Building a minibinder against a Lewinellaceae acetyltransferase, round by round

The target is an acetyltransferase (GNAT) domain-containing protein from Lewinellaceae, and the sequence shown may be one domain of it.

Target sequence: MNIRLVPREEFDKQLYDSCVHYATNGNIYGYHWFLNATTDDWDVLVEDNWSSVMPLPKTKNWLGRTRLEQPRLISDLAVYSVNVLSPKRVQAFWDAIPKEYRSGNLTVEPASAPKVSNRFTVEAATGTALTLNRPYEQIIEDFSPGYHEGLVRAEMARLRPASSFKPERLADLWLQVNGKTAENEWRYHAMQRIMYQVLHRGWGGTQAVQDDKGEILAMVFLAYSHHRIFPLFTVETAEGKSVGALTYLWDNVLKSHAGKELKVRREEILV

Starting minibinder, 75 residues: MTKKEKLFEEFKKFLKEEFGMSDEIIEEVKKLWNEDEFVEIFVLLDKYAKENGYSSKVLWKVIQKLLELIRKQFN

A model of the two together, with the target as the first chain:
């Protein structure tokens, strides 16, 4: 077993992405293009001939010291591997992080968390899988009364599903709803970069809900990767909230995906 | 019989079959239905199911029927 740091100039994005793609613990956030859209700088630890990879997003503190830094717009990363890694192998990756990395924080999927971390604050991602390979009625069986009340409101408002909007439509509406700040301007641009990367690969698209006048009340950008649905970007207007637009959006998604070999983190559905 | 009245008769039959609902309570539902107070109908049905020990599964079956009929009403 050989774990080594790969500098950015020696980075092979195809070998890296292949590892993330075939990883038993893969997710969309680990792809090189997602990291490039969400962080200014990052290194990679690689095991052997790219059988495992660990992205190391980094920044400098005010003293110029290297820090491990959780990227924005990424819920969790991993020690991605085509193999199932033992806790010892996972710990070996964390131990192999160069001493130049003096401190920092990262959120990772639970199996990628170290037993011992003196330099870094590591959070294990939480989430409950909602499996979709069941009839729709079973998928929604334990949903709250608020979900069903939202659907009544949506039917009364004559809401209609819509799709195939360009990323700019979602980003513009998102910025309108969330307000123009320096952080939100960064997010506005970063989300568009990500959405276009997903679209160019054919891995997803926009879902929307309109009222009977054609006004967009809610939008979600869905990406499909590793047998998961990733609702990467969500926006709902105030009018949308009052009439259950986002609930209606998700209900249509769940209905159309019932019986498929997919899952979504329940906490990401916002219902 | 109007479309609205025909749809309510369909819902009334469903409420009797699934909930054994009394005519007295059905008249409350009818009043709300005639006023397009469908959220209040949902609230009434949720309360009724809890007070009479019906499972969430039975309640959601009734609510899915309500959603179907609202959709037909407005199409």
């Amino acid at each position: 077993m050989n774990i080594r740091l790969v500098p950015r100039e020696e980075f092979d994005k195809q070998l890296y992405d292949s590892c993330v793609h075939y990883a038993t613990n893969g997710n969309i956030y680990g792809y090189h293009w997602f990291l490039n859209a969400t962080t200014d700088d990052w290194d990679v630890l690689v095991e052997d001939n790219w059988s495992s990879v660990m992205p190391l997003p980094k920044t400098k503190n005010w003293l110029g010291r290297t820090r491990l830094e959780q990227p924005r717009l990424i819920s969790d990363l991993a020690v991605y591997s085509v193999n199932v890694l033992s806790p010892k192998r996972v710990q070996a990756f964390w131990d192999a992080i160069p001493k130049e990395y003096r401190s920092g924080n990262l959120t990772v999927e639970p199996a990628s968390a170290p037993k011992v971390s003196n330099r870094f604050t590591v959070e294990a991602a939480t989430g409950t899988a909602l499996t979709l390979n069941r009839p729709y009625e079973q998928i929604i069986e334990d949903f709250s009364p608020g979900y069903h009340e939202g659907l009544v409101r949506a039917e009364m408002a004559r809401l209609r599903p819509a799709s195939s909007f360009k990323p700019e439509r979602l980003a513009d509406l998102w910025l309108q709803v969330n307000g123009k700040t320096a952080e939100n301007e960064w997010r506005y641009h970063a989300m568009q970069r990500i959405m276009y990367q997903v679209l160019h690969r054919g891995w997803g698209g926009t879902q929307a809900v309109q009222d009977d006048k054609g006004e967009i009340l809610a939008m979600v950008f869905l990406a499909y990767s590793h047998h998961r649905i990733f609702p990467l970007f969500t926006v709902e207007t105030a009018e949308g909230k009052s009439v259950g637009a986002l609930t209606y959006l998700w209900d249509n998604v769940l209905k159309s995906h019932a019986g498929k070999e997919l899952k979504v983190r329940r906490e990401e559905i916002l219902v | 019989m109007t479309k609205k009245e025909k749809l309510f008769e369909e819902f009334k039959k469903f409420l009797k079959e699934e909930f054994g609902m009394s005519d007295e309570i059905i008249e409350e539902v009818k009043k709300l239905w005639n006023e397009d107070e469908f959220v209040e109908i949902f609230v009434l049905l949720d309360k009724y199911a809890k007070e009479n020990g019906y499972s969430s599964k039975v309640l959601w079956k009734v609510i899915q029927k309500l959603l179907e009929l609202i959709r037909k009403q407005f199409n």

Everything below is computed, not measured: a structure prediction model supplies the structures, and each effect comes from comparing how it scores the interfaces.

Problem: Can two aromatic side chains on helix 3 of the binder be softened together? The first round makes the substitutions F38Y and F42L in the parent, meaning the best design so far, which here is the starting design. F38 packs against the target's M156, and F42 sits against the target's P145, H148 and E149.

Solution: The double mutant is a poorer predicted binder, so the parent stays as it is. Y38 still rests on M156, while L42 gives up P145 and picks up V152. The binder's I63 and I70 also gain contacts, with H148 and V152. One possible reason is that leucine lacks the flat ring that phenylalanine offers to P145, but the two substitutions can't be separated here.

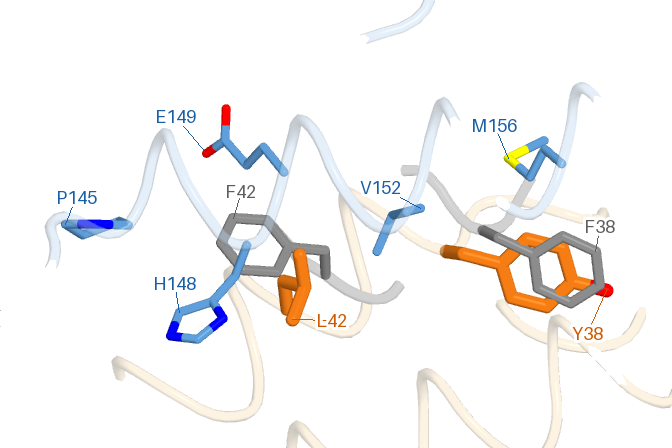
F38Y and F42L with the target's P145, H148, E149, V152 and M156; old side chains are gray, new ones orange and target residues blue. Throughout, dashed lines are the polar contacts of just the one model drawn; the description keeps to bonds found in a majority of the models.

Problem: Does position 38 need a ring, or will any greasy side chain do? This round tests F38L alone. In the parent, F38 lies against the target's M156, a flexible, nonpolar side chain on a helix.

Solution: F38L is predicted to impair binding by a wide margin, and the parent is unchanged. L38 still meets M156, but I70, on the binder's helix 4, loses its own contact with that methionine. Leucine is smaller than phenylalanine and has no ring, so it probably covers M156 less well.

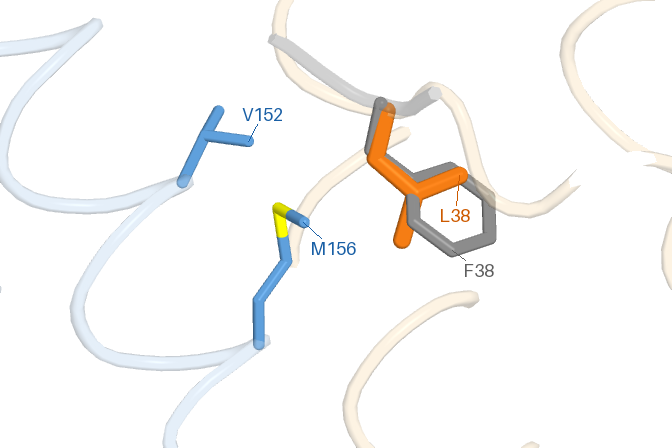
F38L beside the target's V152 and M156.

Problem: What happens when two polar residues on helix 4 are exchanged for other polar ones? The substitutions are K57R and Q64S. K57 only grazes the target's E141, and Q64 has a similarly light touch on the target's Y136.

Solution: With both in place, the design is a far poorer predicted binder, and neither is kept. R57 does form a salt bridge with E141, a sensible pairing of opposite charges, yet it doesn't rescue the result. S64 has no steady contact with the target. The short serine may simply not reach Y136, though the pair leaves open which substitution does the harm.

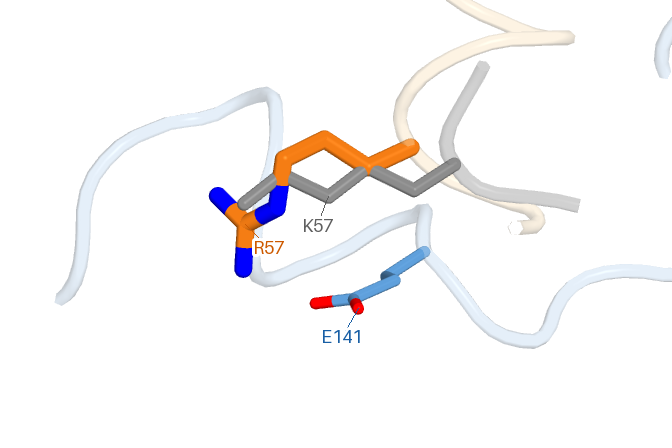
K57R and the target's E141.

Problem: Can phenylalanine serve at two neighboring places on helix 4? This round combines W60F with I63F. W60 packs against the target's H148, whereas I63 only brushes that histidine.

Solution: Binding is predicted to suffer badly, and the parent carries on without either change. On paper the new side chains look busy: F60 touches the target's E137, I140, E141 and H148, and F63 packs on H148. Elsewhere, the binder's I70 loses M156. The added contacts don't explain the drop, and the pair can't show whether losing the larger tryptophan or enlarging position 63 matters more.

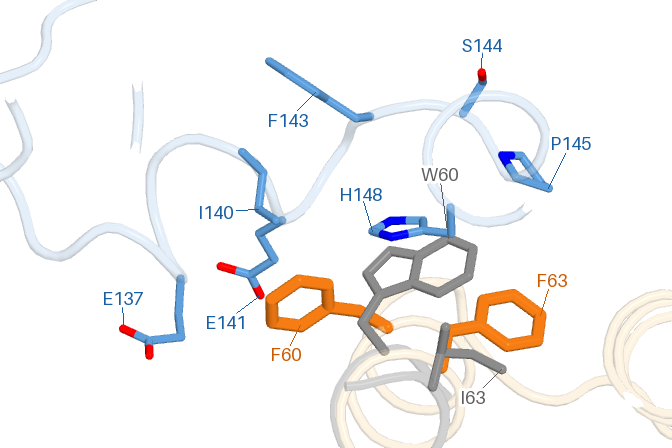
W60F and I63F near the target's E137, I140, E141, P145 and H148.

Problem: Is isoleucine special at position 63, or would a more flexible nonpolar side chain do as well? The substitution is I63M, on its own. I63 sits on helix 4 and makes only slight contact with the target's H148.

Solution: I63M is a much poorer predicted binder, and the parent keeps its isoleucine. The model can't place M63 with confidence, so there is no reliable new contact to describe. Methionine is longer and more flexible than isoleucine, which may make it harder to settle at this spot, but the contacts alone don't account for so large an effect.

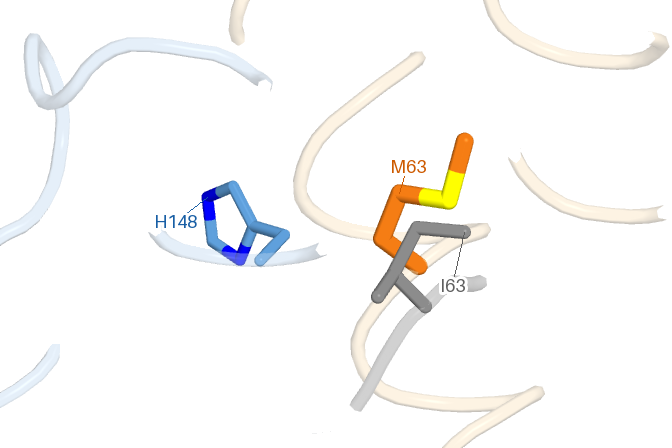
I63M beside the target's H148.

Problem: Could a positive charge at position 42 make use of the target's E149? This round tries F42R. The phenylalanine it replaces, on helix 3, packs against the target's P145, H148 and E149.

Solution: The change is predicted to weaken binding severely, and F42 remains in the parent. R42 has no confidently predicted position, so the hoped-for attraction to E149 never appears. The likely reason is that a charged, flexible side chain is a poor substitute for a nonpolar ring against P145 and H148.

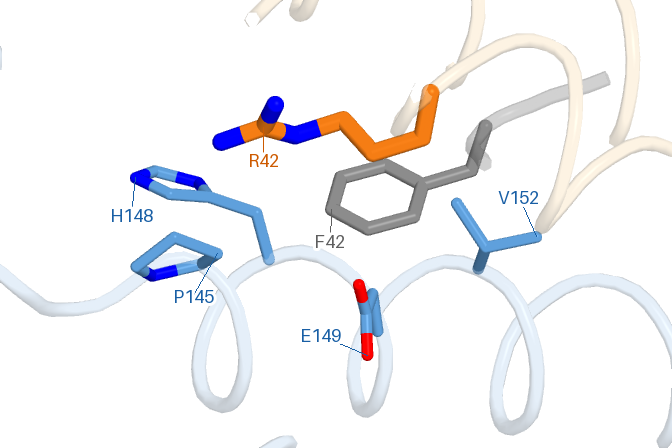
F42R with the target's P145, H148, E149 and V152.

Problem: Does a negative charge fit at position 39? The substitution is V39D. V39 lies on helix 3 and touches two target residues of opposite charge, E149 and R153.

Solution: V39D makes a far poorer predicted binder, and the parent holds. D39 leaves both of those residues and packs on M156 instead, while the binder's I70 and F74 lose their contacts with M156. A charged aspartate is a poor match for nonpolar methionine, and E149 nearby carries the same negative charge, which plausibly adds to the cost.

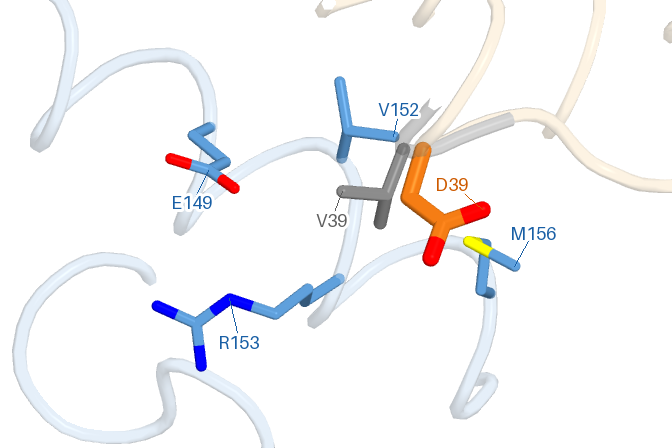
V39D among the target's E149, V152, R153 and M156.

Problem: Can a lysine at position 67 exploit the target's E155? This round substitutes L67K. L67 sits on helix 4 and packs against the target's L151, V152 and E155.

Solution: Predicted binding drops sharply, and L67 stays. K67 keeps L151 and E155 but loses V152, and the binder's R71 no longer packs on E155. Lysine carries a charge that suits E155 but not the nonpolar L151 and V152, so the greasy part of this contact probably matters more than the extra attraction.

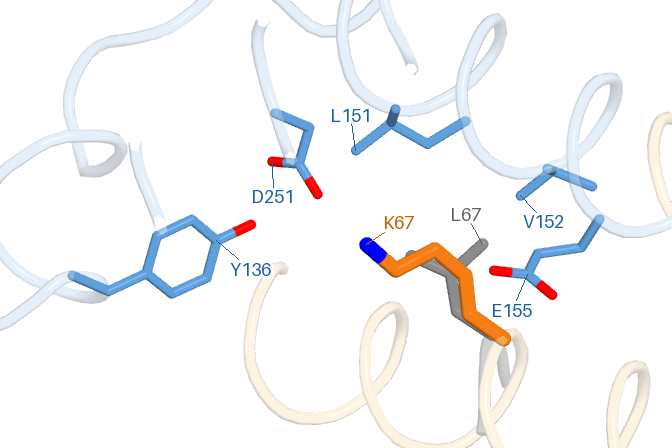
L67K with the target's L151, V152 and E155.

Problem: If position 39 stays nonpolar, how much side chain does it need? The substitution is V39A, which trims the valine that packs on the target's E149 and R153.

Solution: V39A is predicted to impair binding greatly, so the parent keeps its valine. A39 has only faint contact with the target's V152 and M156, and no longer packs on E149 or R153. I70 loses M156 as well. Alanine is smaller than valine, so the simplest reading is that it leaves this part of the interface underfilled.

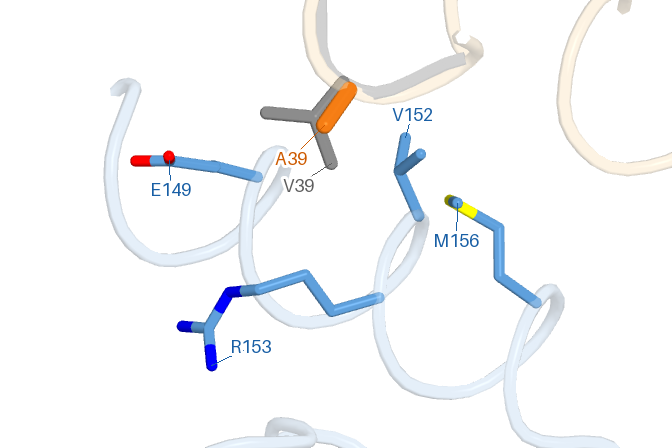
V39A facing the target's E149, V152, R153 and M156.

Problem: What if both phenylalanines that meet M156 are replaced in one step? This round pairs F38H, on helix 3, with F74I, on helix 4. F38 packs on the target's M156, and F74 on M156 and R158.

Solution: The pair is a far poorer predicted binder, and neither substitution is carried forward. H38 still packs on M156. I74 keeps R158, and its backbone hydrogen-bonds to that residue, but it loses M156, as does I70. Giving up nonpolar aromatic surface around M156 is a plausible cause, though this round can't divide the blame between the two positions.

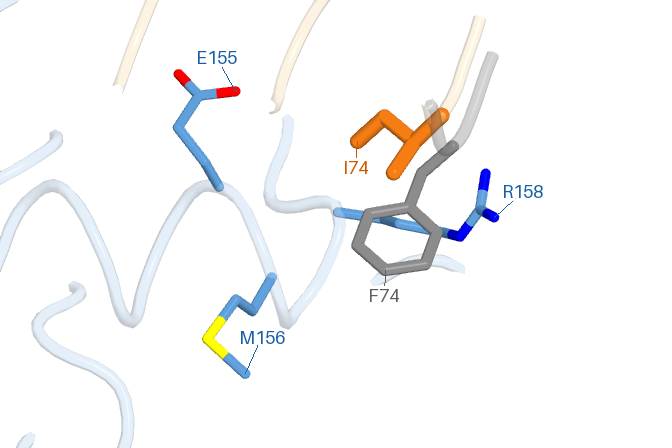
F74I with the target's E155, M156 and R158.

Problem: Can a residue that does little at the interface be given a job? The substitution is V43H, on helix 3. V43 has no steady contact with the target, although the target's E149 is close by.

Solution: V43H is a better predicted binder and becomes the new parent. H43 forms a hydrogen bond to E149. Histidine is polar and can pair with an acidic residue in a way that valine can't, which probably explains the gain.

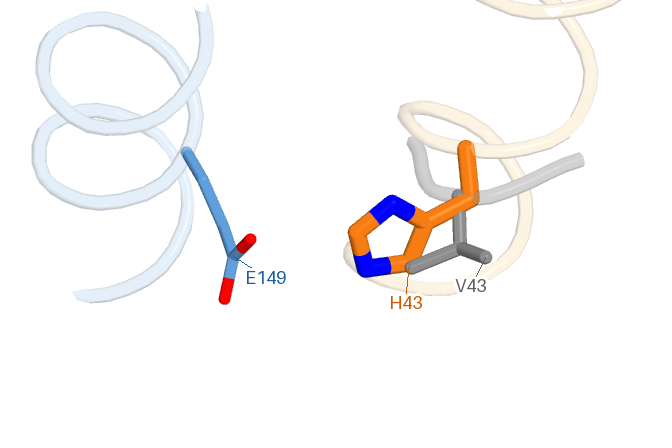
V43H and the target's E149.

Problem: Would larger ring-bearing side chains help at two more places? Starting from the parent with H43, this round makes D46Y on helix 3 and Q64H on helix 4. D46 barely reaches the target's P145, while Q64 now packs on the target's Y136.

Solution: Together they are predicted to improve binding, and both join the parent. Y46 packs on P145, and H64 keeps Y136 while adding I140. Rings generally pack well against proline and against other rings, so both new contacts make chemical sense, but how the benefit splits between them is unknown.

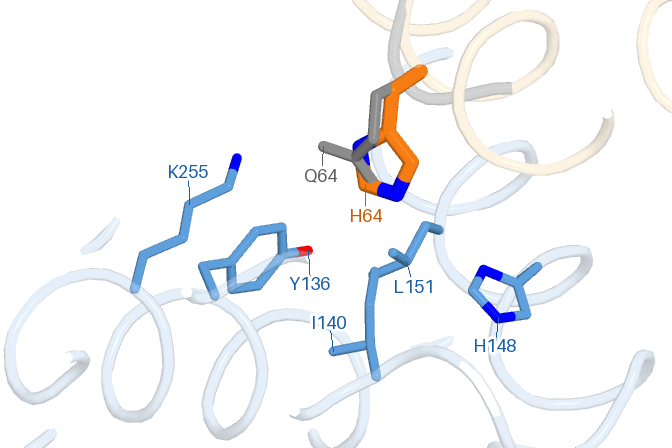
Q64H near the target's Y136, I140 and H148.

Problem: Is there room for a much larger side chain at position 70? The substitution is I70W. I70, on helix 4, packs against the target's E155 and M156.

Solution: I70W is a much poorer predicted binder, and the parent keeps isoleucine. W70 holds both contacts, and its side chain adds a hydrogen bond to the backbone of E155. Meanwhile the binder's W60 loses its packing on E141. The bulk of tryptophan may disturb the fit around it, but the contacts offer only a partial explanation.

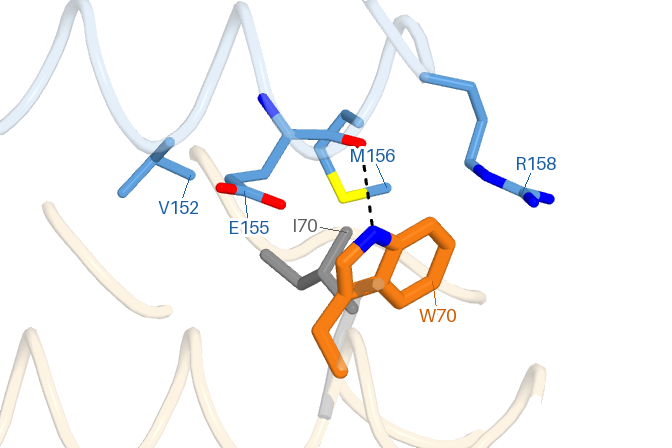
I70W with the target's V152, E155, M156 and R158.

Problem: Does I63M behave differently now that the parent carries H43, Y46 and H64? The same substitution is tried again in this new setting, where I63 still only grazes the target's H148.

Solution: It is again a poorer predicted binder, though the loss is less severe than before, and I63 stays. M63 makes no steady contact with the target, and F42 loses its contact with V152. As before, methionine's flexibility may be a poor fit here.

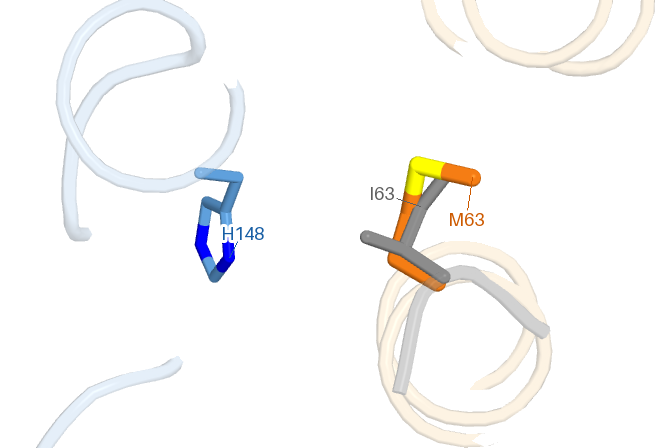
I63M in the updated parent, beside the target's H148.

Problem: Do charges at the edge of the interface matter? This round combines K31R, on helix 2, with D36K, in a loop. K31 has no steady contact with the target, and D36 just brushes the target's M156.

Solution: Predicted binding is essentially unchanged, so the parent stands. R31 also lacks a steady contact, and K36 has the same faint touch on M156. With so little contact before or after, a small effect is unsurprising, even though D36K reverses a charge.

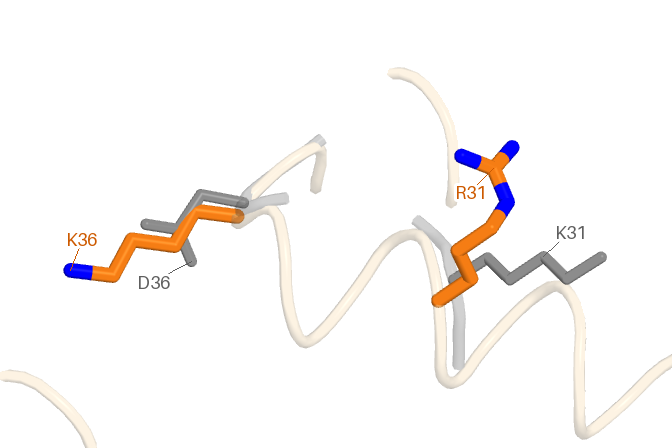
K31R and D36K, with no target residue close enough to be drawn.

Problem: Does position 67 need leucine's exact shape? The substitution is L67I, replacing the leucine that packs on the target's L151, V152 and E155.

Solution: L67I is predicted to bind about as well as the parent, which is kept. I67 holds all three contacts, although I70 loses M156. Leucine and isoleucine are both nonpolar and nearly equal in size, which likely explains why the swap is tolerated.

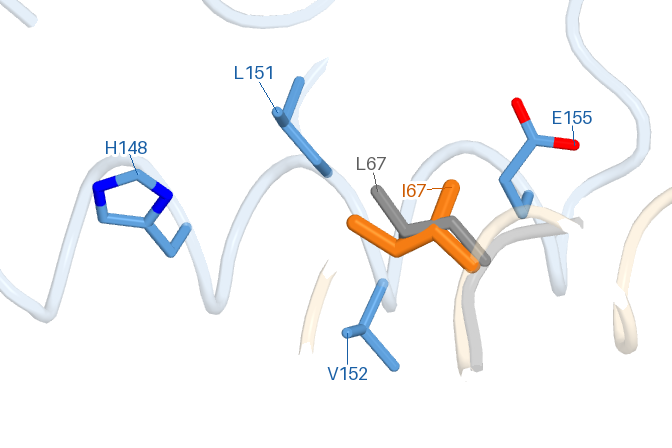
L67I with the target's H148, L151, V152 and E155.

Problem: Can the ring at position 74 carry a hydroxyl group? The substitution is F74Y, near the end of helix 4. F74 packs on the target's M156 and R158, and its backbone hydrogen-bonds to R158.

Solution: The prediction shows no real difference, and the parent keeps phenylalanine. Y74 still packs on M156 and R158, but the backbone hydrogen bond is no longer seen. Keeping the aromatic ring probably preserves most of what this position contributes.

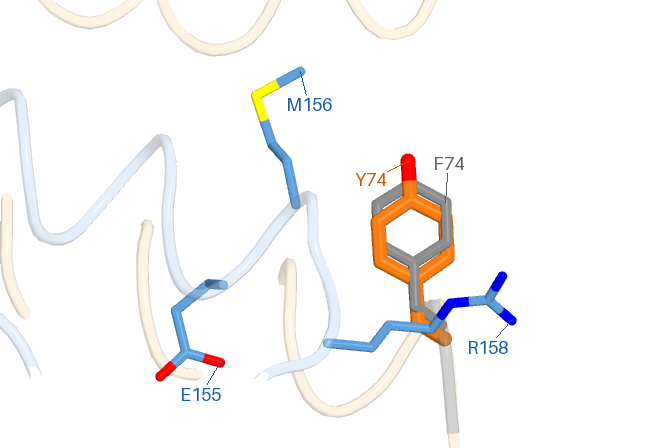
F74Y with the target's E155, M156 and R158.

The best design is therefore the parent carrying V43H, D46Y and Q64H, and it is a far better predicted binder than the starting design.

Final minibinder: MTKKEKLFEEFKKFLKEEFGMSDEIIEEVKKLWNEDEFVEIFHLLYKYAKENGYSSKVLWKVIHKLLELIRKQFN

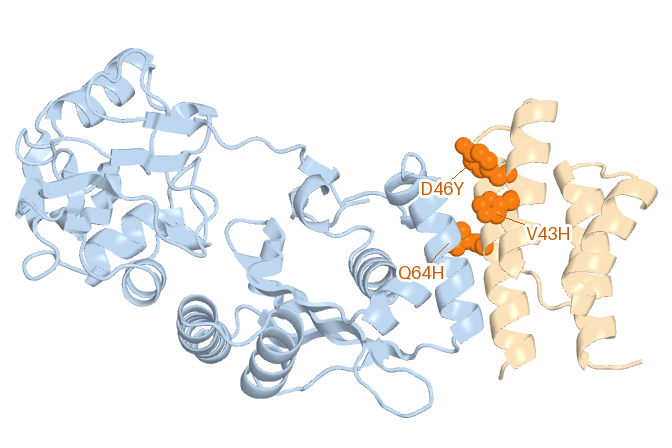
The whole final complex, with the target in pale blue, the binder in pale orange and the side chains that differ from the start as orange spheres.

What does this target want from a binder? The predictions favor a nonpolar core supplied by helices 3 and 4, set against the target's P145, H148, L151, V152 and M156. At position 42 they favor phenylalanine: arginine fares far worse, and leucine fares worse in a pair. Position 38 also favors phenylalanine, since leucine alone is costly, while tyrosine and histidine were tried only in pairs. Position 39 wants valine, neither trimmed to alanine nor charged like aspartate. Position 67 accepts leucine or isoleucine but not lysine, and position 74 accepts phenylalanine or tyrosine.

Isoleucine is favored at 70 over tryptophan, and at 63 over methionine, even though I63 hardly touches the target. W60 is best left alone, with the caveat that its replacement was tested only alongside I63F. R71, never varied, forms a salt bridge with the target's E155, despite the like charge of K255 nearby.

Polar groups help most clearly at position 43, where histidine reaches E149. Tyrosine at 46 and histidine at 64 are favored as a pair, against P145 and against Y136 and I140. What the predictions advise against is putting charge into the nonpolar core, shrinking side chains there, or trusting a new contact by itself: R57 and W70 both gain one in designs that are predicted to bind far less well.